# A helical minibinder against a DUF302 domain-containing protein

A tyrosine, flanked by an isoleucine and two valines, formed a hydrophobic patch on an otherwise highly charged face of a DUF302 domain-containing protein from Acidobacteriota. An 88-residue minibinder was modelled against this face. All structures and outcomes here were computed, and no affinity was measured.

Target sequence: MSDYGRRLVVNLSFDRALEETIHALRDEGFDIASRIDVRDYCKVVLGHDFRRYVLIEALPARLTLRALLQDLDVGTILPATAAVYELADGETAVVVAEPFAPVLEEQTWRESAPELAALADEESDALARALARLQRLAPRQESAAPVG

Starting binder: EEPLTREQAFRAFLFYNDFKQGVEAEARGRFEAGLTAQEYADEAAAELRPEIEKRLPFLSESQREQVRRTVEGLLRERIQDLFDYRGR

Predicted complex (target, then binder):
């Protein structure tokens, strides 16, 4: 686990890990709203070389409208953000931010917005299943999360 | 010789980020059809030129050539990576 989400390291090439991450998210009901190649961004915009790194924004298709009908403001924390980046040849990290993370474990919020909390749990569970699919393809144990 | 502004460079990046996804989507089919990485890269580079002129008309000719050289280099490298992956 990372301070910024759930982190897996998989014994897959960068290209394989990226492809399988996108497939796993789609299979669990996410639409890939954007893909930003950070290596290309660094080169074209900043003139700087960088490792292979892709950011993904994914919308939970069936949940998006239902969540926004509960509270329009959740749009800032509803999308799932994933980062896929190369650690070494054949070794790739996948990090997925927890949607609703600012409030997800807050009892007061859960009591005041129970329908939205249920939707947030549905999305969190779908992300967990997507990560489990990826982990099964290249079973490298998630390392003990570094603290800080 | 005139460098891109930060905003111009970002718009060029957005163009290339989108263009590259189309190239990636077709790579498997081109590989299975028997093209080499070089053959597909040459095909994609040929498509890149008119798309730069169409999508980045706010750049000068010199700036568009600067963008083309940079992103073509990235594109050829990306296609080689994709073909190496598929060939494993």
């Amino acid at each position: 686990m990372s301070d910024y989400g759930r982190r897996l390291v998989v014994n897959l090439s960068f290209d394989r890990a990226l492809e399988e991450t996108i497939h796993a998210l789609r299979d669990e009901g996410f639409d890939i709203a954007s893909r930003i190649d950070v290596r290309d961004y660094c080169k074209v915009v900043l003139g700087h070389d960088f490792r292979r790194y892709v950011l993904i924004e994914a919308l939970p298709a069936r949940l998006t409208l239902r969540a926004l009908l509960q509270d329009l403001d959740v749009g800032t924390i509803l999308p799932a953000t994933a980062a896929v980046y190369e650690l070494a040849d054949g070794e790739t990290a996948v990090v997925v931010a927890e949607p609703f993370a600012p409030v997800l474990e807050e009892q007061t919020w859960r009591e005041s917005a129970p329908e939205l909390a249920a939707l947030a749990d549905e999305e969190s569970d779908a992300l967990a299943r997507a990560l489990a699919r990826l982990q099964r393809l290249a079973p490298r144990q998630e390392s003990a999360a570094p603290v800080g | 010789e005139e460098p891109l502004t930060r905003e111009q460079a970002f718009r060029a990046f957005l163009f290339y980020n989108d263009f590259k996804q189309g190239v990636e989507a077709e790579a498997r089919g081109r590989f299975e059809a028997g093209l080499t990485a070089q053959e597909y890269a040459d095909e994609a580079a040929a498509e890149l030129r008119p798309e730069i002129e169409k999508r980045l008309p706010f750049l000068s000719e010199s700036q568009r050539e600067q963008v083309r050289r940079t992103v073509e280099g990235l594109l050829r490298e990306r296609i080689q990576d994709l073909f190496d992956y598929r060939g494993r």

The binder's first helix lay across the patch of target I36, Y41, V44 and V45, while its third helix met mostly charged residues. Each variant was compared with the parent sequence, the best design up to that point. Mutations always refer to the binder.

## Y16F, K20E and R88E

Binder Y16 rested on target D40, K20 formed salt bridges with target D37 and D40, and the terminal R88 grazed target S13. The predicted effect was positive, and the variant became the parent sequence.

F16 kept the packing, E20 faced two like charges, and E88 had no lasting partner. Binder R28 gained a salt bridge to target E19, and L82 settled against target D15. These gains may have offset the lost ion pairs, but no single mutation could be credited.

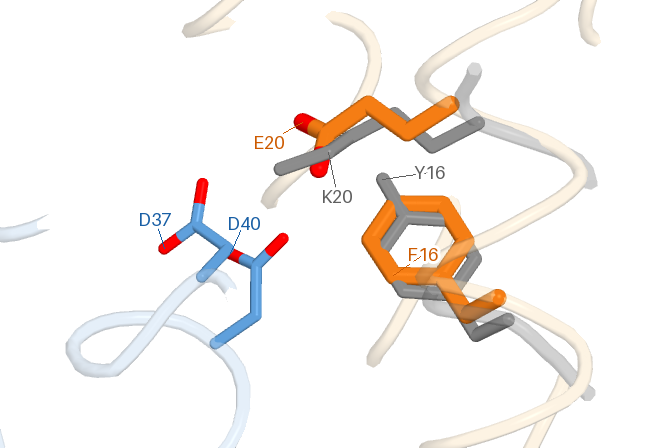
K20E and Y16F beside target D37 and D40, with old side chains gray, new ones orange and target residues blue. Each close-up shows one of several predicted models, with close polar atoms joined by dashes; the description keeps to bonds found in a majority of the models.

## F16K, L74H and D81R

Binder F16 touched target D40, L74 lay against D40 and K43, and D81 paired with target R52 near D15. The modelled interface deteriorated sharply.

K16 and R81 bridged to target D40 and D15, respectively, but R81 also approached target R39 and R52, and H74 scarcely reached D40. Binder R28, E77 and R78 lost salt bridges, suggesting a disturbed charge network.

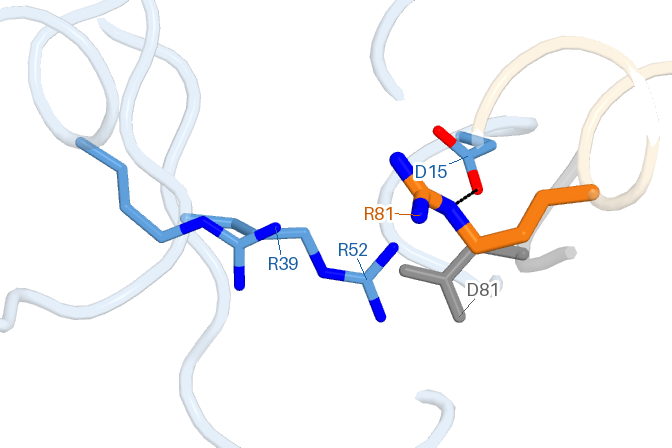
D81R with target D15, R39 and R52.

## F13L, E20D and R86L

Binder F13 nestled among target I36, D40, Y41, V44 and V45. E20 sat near target D37 and D40, and R86 paired with target E19. The predicted effect was strongly negative.

The binder could no longer be placed reliably. Leucine may have underfilled the hydrophobic patch, although the other mutations could also have contributed.

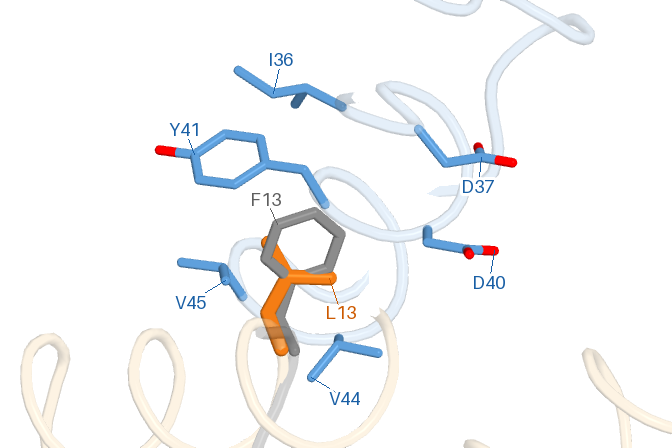
F13L with target I36, D40, Y41, V44 and V45.

## V23A

Binder V23, in the first helix, had no lasting contact with the target. With alanine there, the modelled interface improved, and the mutation was carried forward.

A23 made no contact either, but binder Q21 regained a hydrogen bond to the backbone of target R35, and R78 was no longer close to target R52. A small adjustment of the helices could account for this indirect benefit.

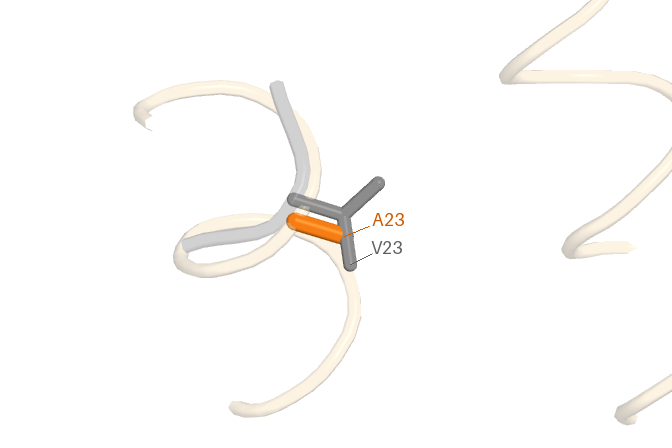
V23A, with no target residue close enough to be drawn.

## Q21E, E24Y and R86H

Binder Q21 packed against target R35 and hydrogen-bonded to its backbone, E24 paired with its side chain, and R86 paired with target E19. The predicted effect was negative.

E21 took over the salt bridge to R35 but lacked the backbone bond, Y24 found no partner, and H86 only brushed E19. One new ion pair apparently did not repay these losses.

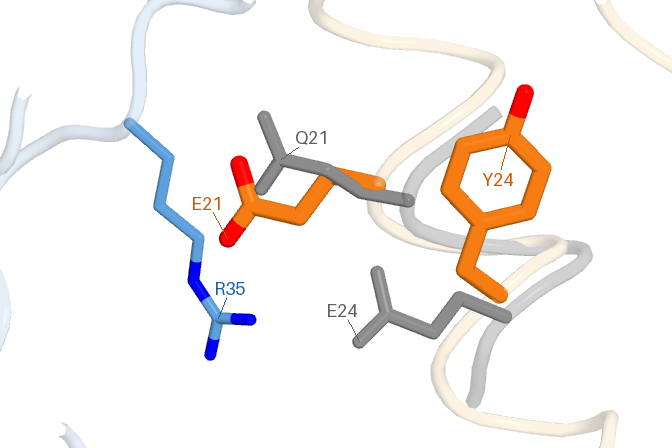
Q21E and E24Y beside target R35.

## P50R

Binder P50 lay in the second helix, off the interface. The predicted effect was neutral, and the parent sequence was retained. R50 also made no steady contact, consistent with a tolerant position.

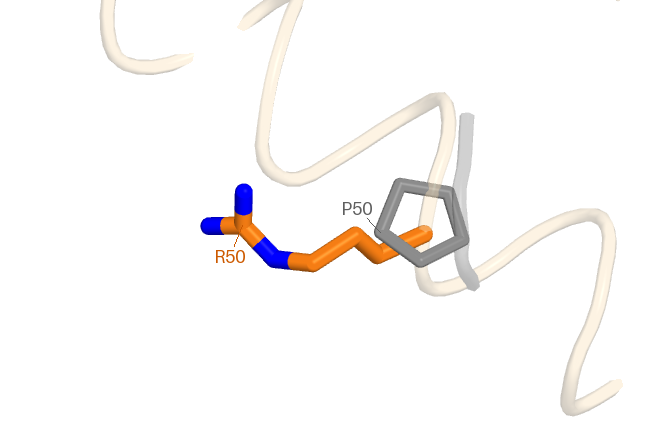
P50R, with no target residue near enough to show.

## R78I

Binder R78 bridged target D15 and D37, despite lying near target R35. This single mutation made the modelled interface deteriorate severely.

I78 only skimmed target R39 and D40. A short, uncharged side chain could not span the two carboxylates, which probably explained the loss.

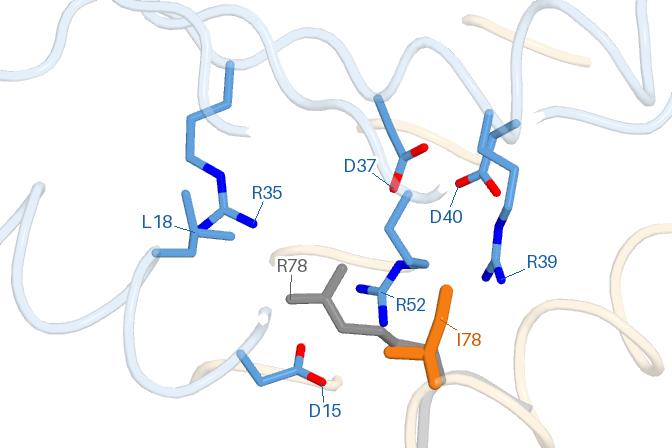
R78I amid target D15, R35, D37, R39 and D40.

## E20Q, L74I and R86F

Binder E20 faced target D37 and D40, L74 touched D40 and K43, and R86 paired with target E19. Together, the mutations had a large negative predicted effect.

Q20 hydrogen-bonded to D40, but I74 kept only K43 and F86 lost contact. Binder F16 also left D40, and R78 lost its bridge to D37. Relieving one repulsion seemed insufficient against so many losses.

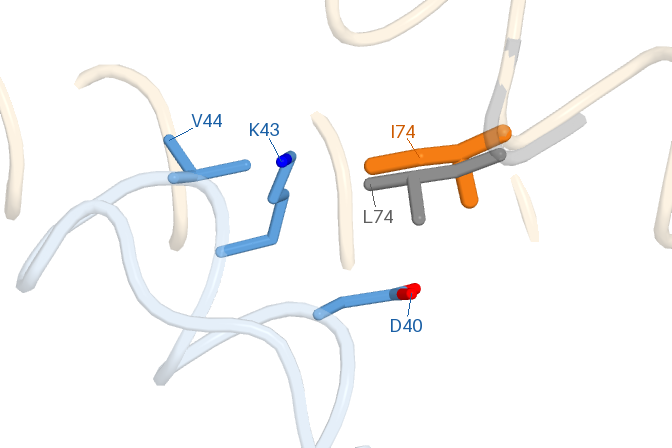
L74I with target D40, K43 and V44.

## R28Y, E77L and R86I

Binder R28 had no steady partner in this parent sequence, while E77 and R86 formed salt bridges with target R39 and E19, respectively. The modelled interface deteriorated markedly.

L77 barely reached R39, and neither Y28 nor I86 engaged the target. Exchanging two ion pairs for idle hydrophobic groups was the likely cost.

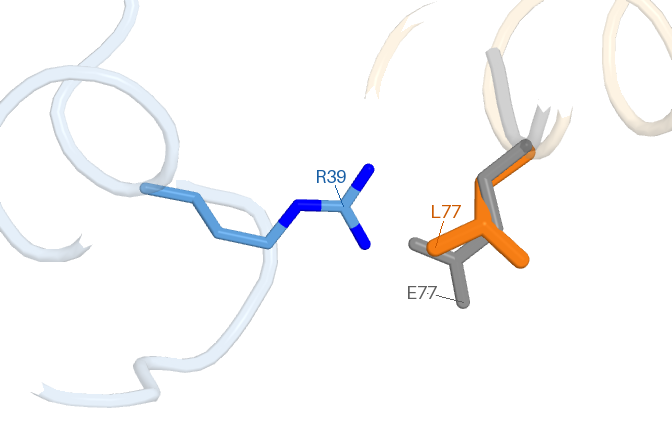
E77L beside target R39.

## F13Q, E24S and R78K

Binder F13 covered the hydrophobic patch, E24 paired with target R35, and R78 linked target D15 and D37. The predicted effect was heavily negative.

No dependable binding arrangement emerged. Polar glutamine was plausibly a poor match for the patch, but with three contacts altered at once, the cause remained unassigned.

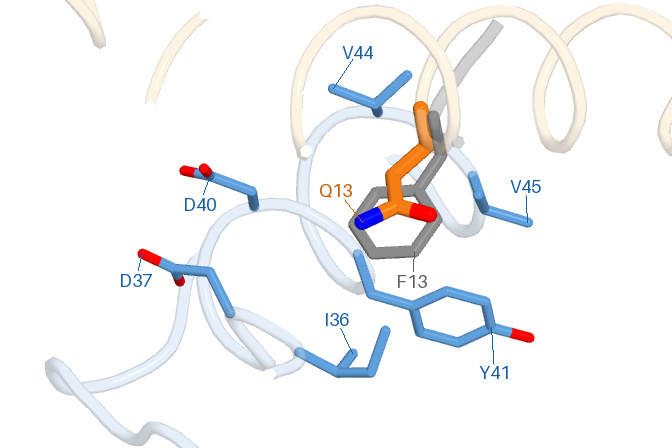
F13Q with target I36, D40, Y41, V44 and V45.

## L74Y

Binder L74 rested against target D40 and K43. On its replacement with tyrosine, the modelled interface deteriorated.

Y74 kept K43 but exchanged D40 for target R39. The larger ring apparently fitted the space beside D40 less well than leucine.

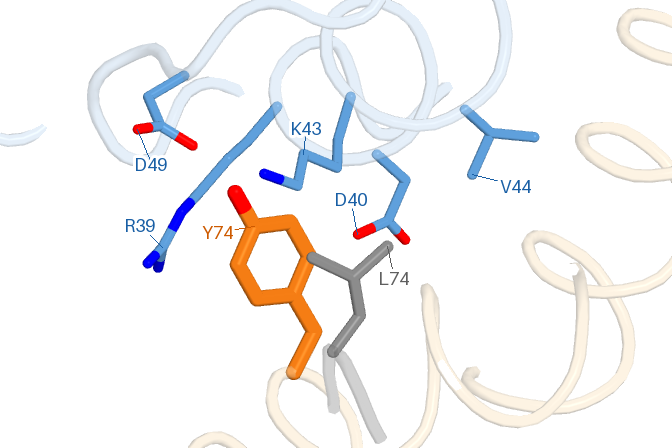
L74Y with target R39, D40, K43 and V44.

## L74T

The same leucine, packed against target D40 and K43, was changed to threonine. The predicted effect was strongly negative.

T74 hardly touched D40 and lost K43. The position seemed to need enough hydrocarbon to cover both side chains, even though both end in charged groups.

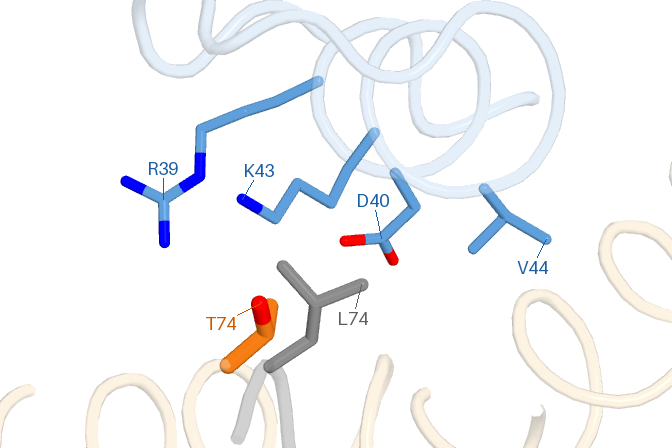
L74T with target R39, D40, K43 and V44.

## Q21E, G29R and R86L

Binder Q21 held target R35 through packing and a backbone hydrogen bond, G29 had no partner, and R86 paired with target E19. The modelled interface deteriorated.

E21 kept only the packing, as its carboxylate cannot donate a hydrogen bond. R29 and L86 made no lasting contact, and binder R78 lost target D37. Any of these lost polar interactions could have mattered.

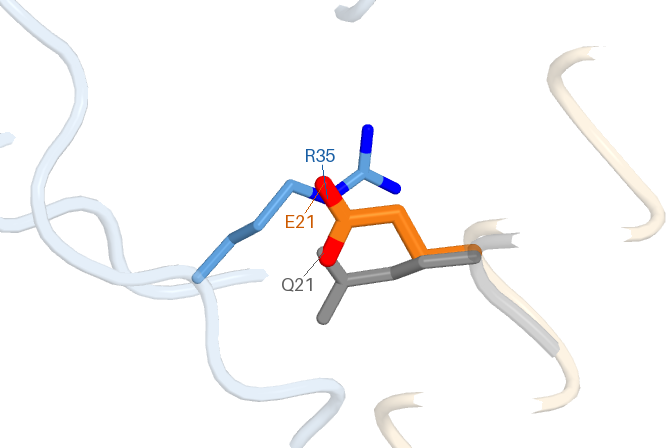
Q21E beside target R35.

## F16Y, N17Q and E20K

Binder F16 touched target D40, N17 hydrogen-bonded to the backbone of target R35 and D37, and E20 lay near D37 and D40. The predicted effect was negative.

Y16 kept its packing, and K20 bridged both aspartates. Q17 bonded to D40 and the D37 backbone but let go of R35, as did binder Q21 and E24. The longer amide may have displaced the helix from this target strand.

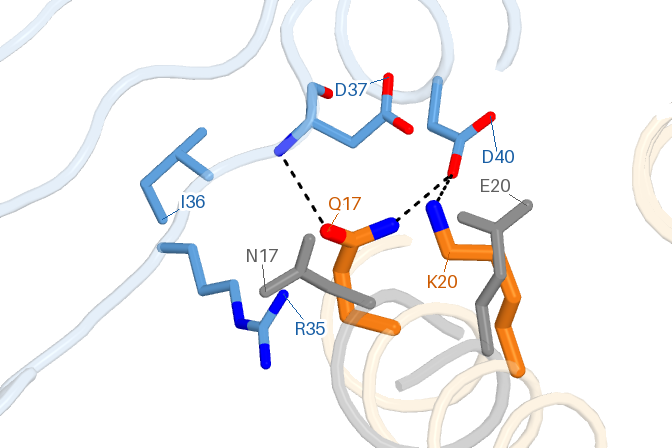
N17Q and E20K with target R35, I36, D37 and D40.

## P50R, T70V and Y85L

Binder P50 was off the interface, T70 grazed target K43 and V44, and Y85 lay on target R16 and E19, hydrogen-bonding to the latter. The modelled interface improved, and all three mutations entered the parent sequence.

R50 remained without a partner and V70 marginal. L85 packed against target D15 and R16, and binder E88 gained a salt bridge to R16, although R78 lost target D37. Leucine may have seated the helix end better, but it was not tested alone.

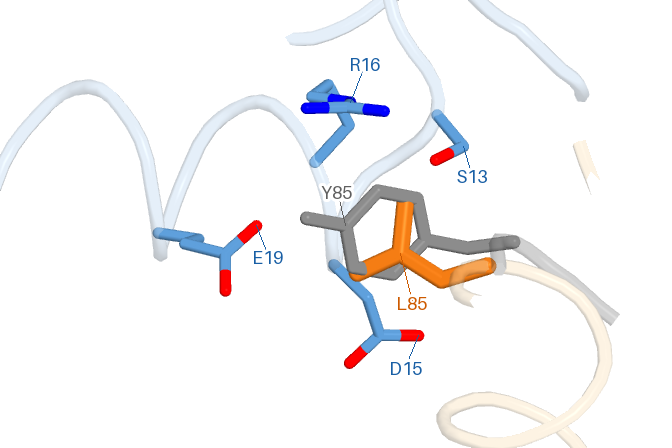
Y85L with target S13, D15, R16 and E19.

## E20K

Binder E20 still faced the like charges of target D37 and D40. Restoring lysine left the modelled interface essentially unchanged, so glutamate stayed.

K20 bridged both aspartates, while binder L74 lost target K43 and E88 lost target R16. Gains and losses may have cancelled, and exposed salt bridges often yield little once their water is displaced.

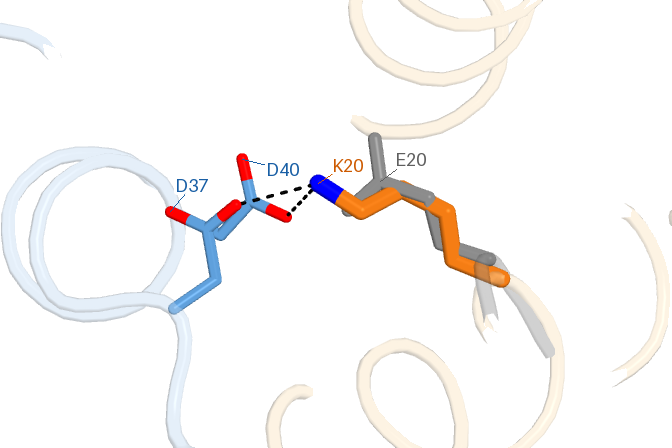
E20K beside target D37 and D40.

## F10M, F16Y and R78Y

Binder F10 packed against target Y41, F16 touched target D40, and R78 paired with target D15 near R35. The predicted effect was large and negative.

M10 and Y16 kept their partners, whereas Y78 traded the salt bridge for a hydrogen bond to R35. Given the result of R78I, losing the arginine was the likeliest cause.

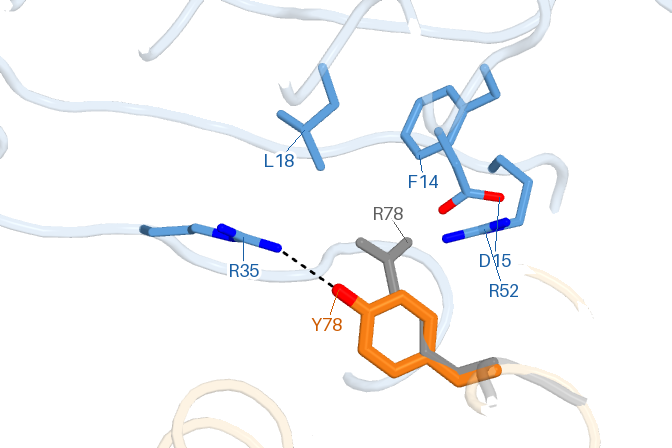
R78Y with target D15, L18, R35 and R52.

## F16Y, L85Y and R86M

Binder F16 touched target D40, L85 lay on target D15 and R16, and R86 paired with target E19. Here the modelled interface deteriorated greatly.

Y16 kept its packing, and Y85 returned to R16 and E19. M86 made no steady contact, and binder E88 lost R16. The loss of two salt bridges probably loosened the binder's C-terminal end.

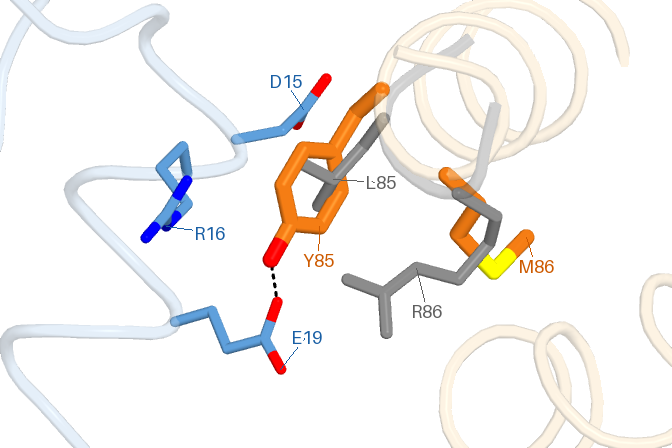
L85Y and R86M with target D15, R16 and E19.

## What the predictions favored

The best design carried Y16F, K20E, V23A, P50R, T70V, Y85L and R88E. Its modelled interface was greatly improved over the start and was predicted with confidence.

Final binder: EEPLTREQAFRAFLFFNDFEQGAEAEARGRFEAGLTAQEYADEAAAELRREIEKRLPFLSESQREQVRRVVEGLLRERIQDLFDLRGE

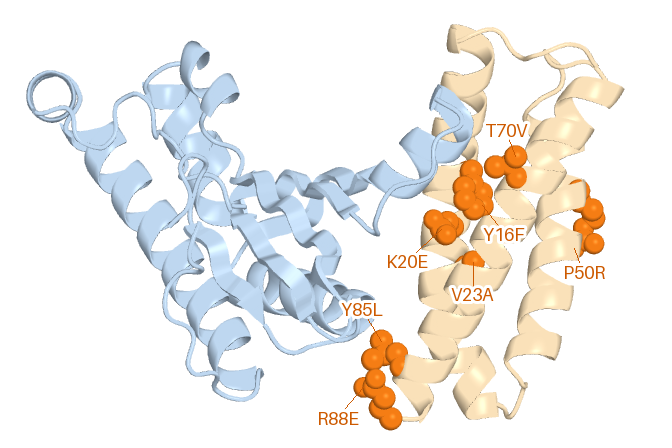
The final complex, with the target pale blue, the binder pale orange and side chains that differ from the start as orange spheres.

The predictions favored phenylalanine at binder position 13 over the target's hydrophobic patch, with F10 against target Y41 and F16 against target D40. Beside these, the binder's amides N17 and Q21 bonded to the target backbone, and E24 paired with target R35. The evidence for these positions came from combined mutations.

Single mutations supported two positions in the third helix: arginine at 78, reaching target D15, and leucine at 74, where tyrosine was apparently too bulky and threonine too small. Around them, the preferred design set acidic E77 and D81 against target R39 and R52, L85 against target D15 and R16, and E88 against R16. Every variant that removed R86 from target E19 had a negative predicted effect, although each carried other mutations.

The predictions argued against replacing these charged contacts with hydrophobic groups, or giving up backbone hydrogen bonds for new ion pairs. Position 20 tolerated either charge, so an extra salt bridge did not by itself improve the modelled interface.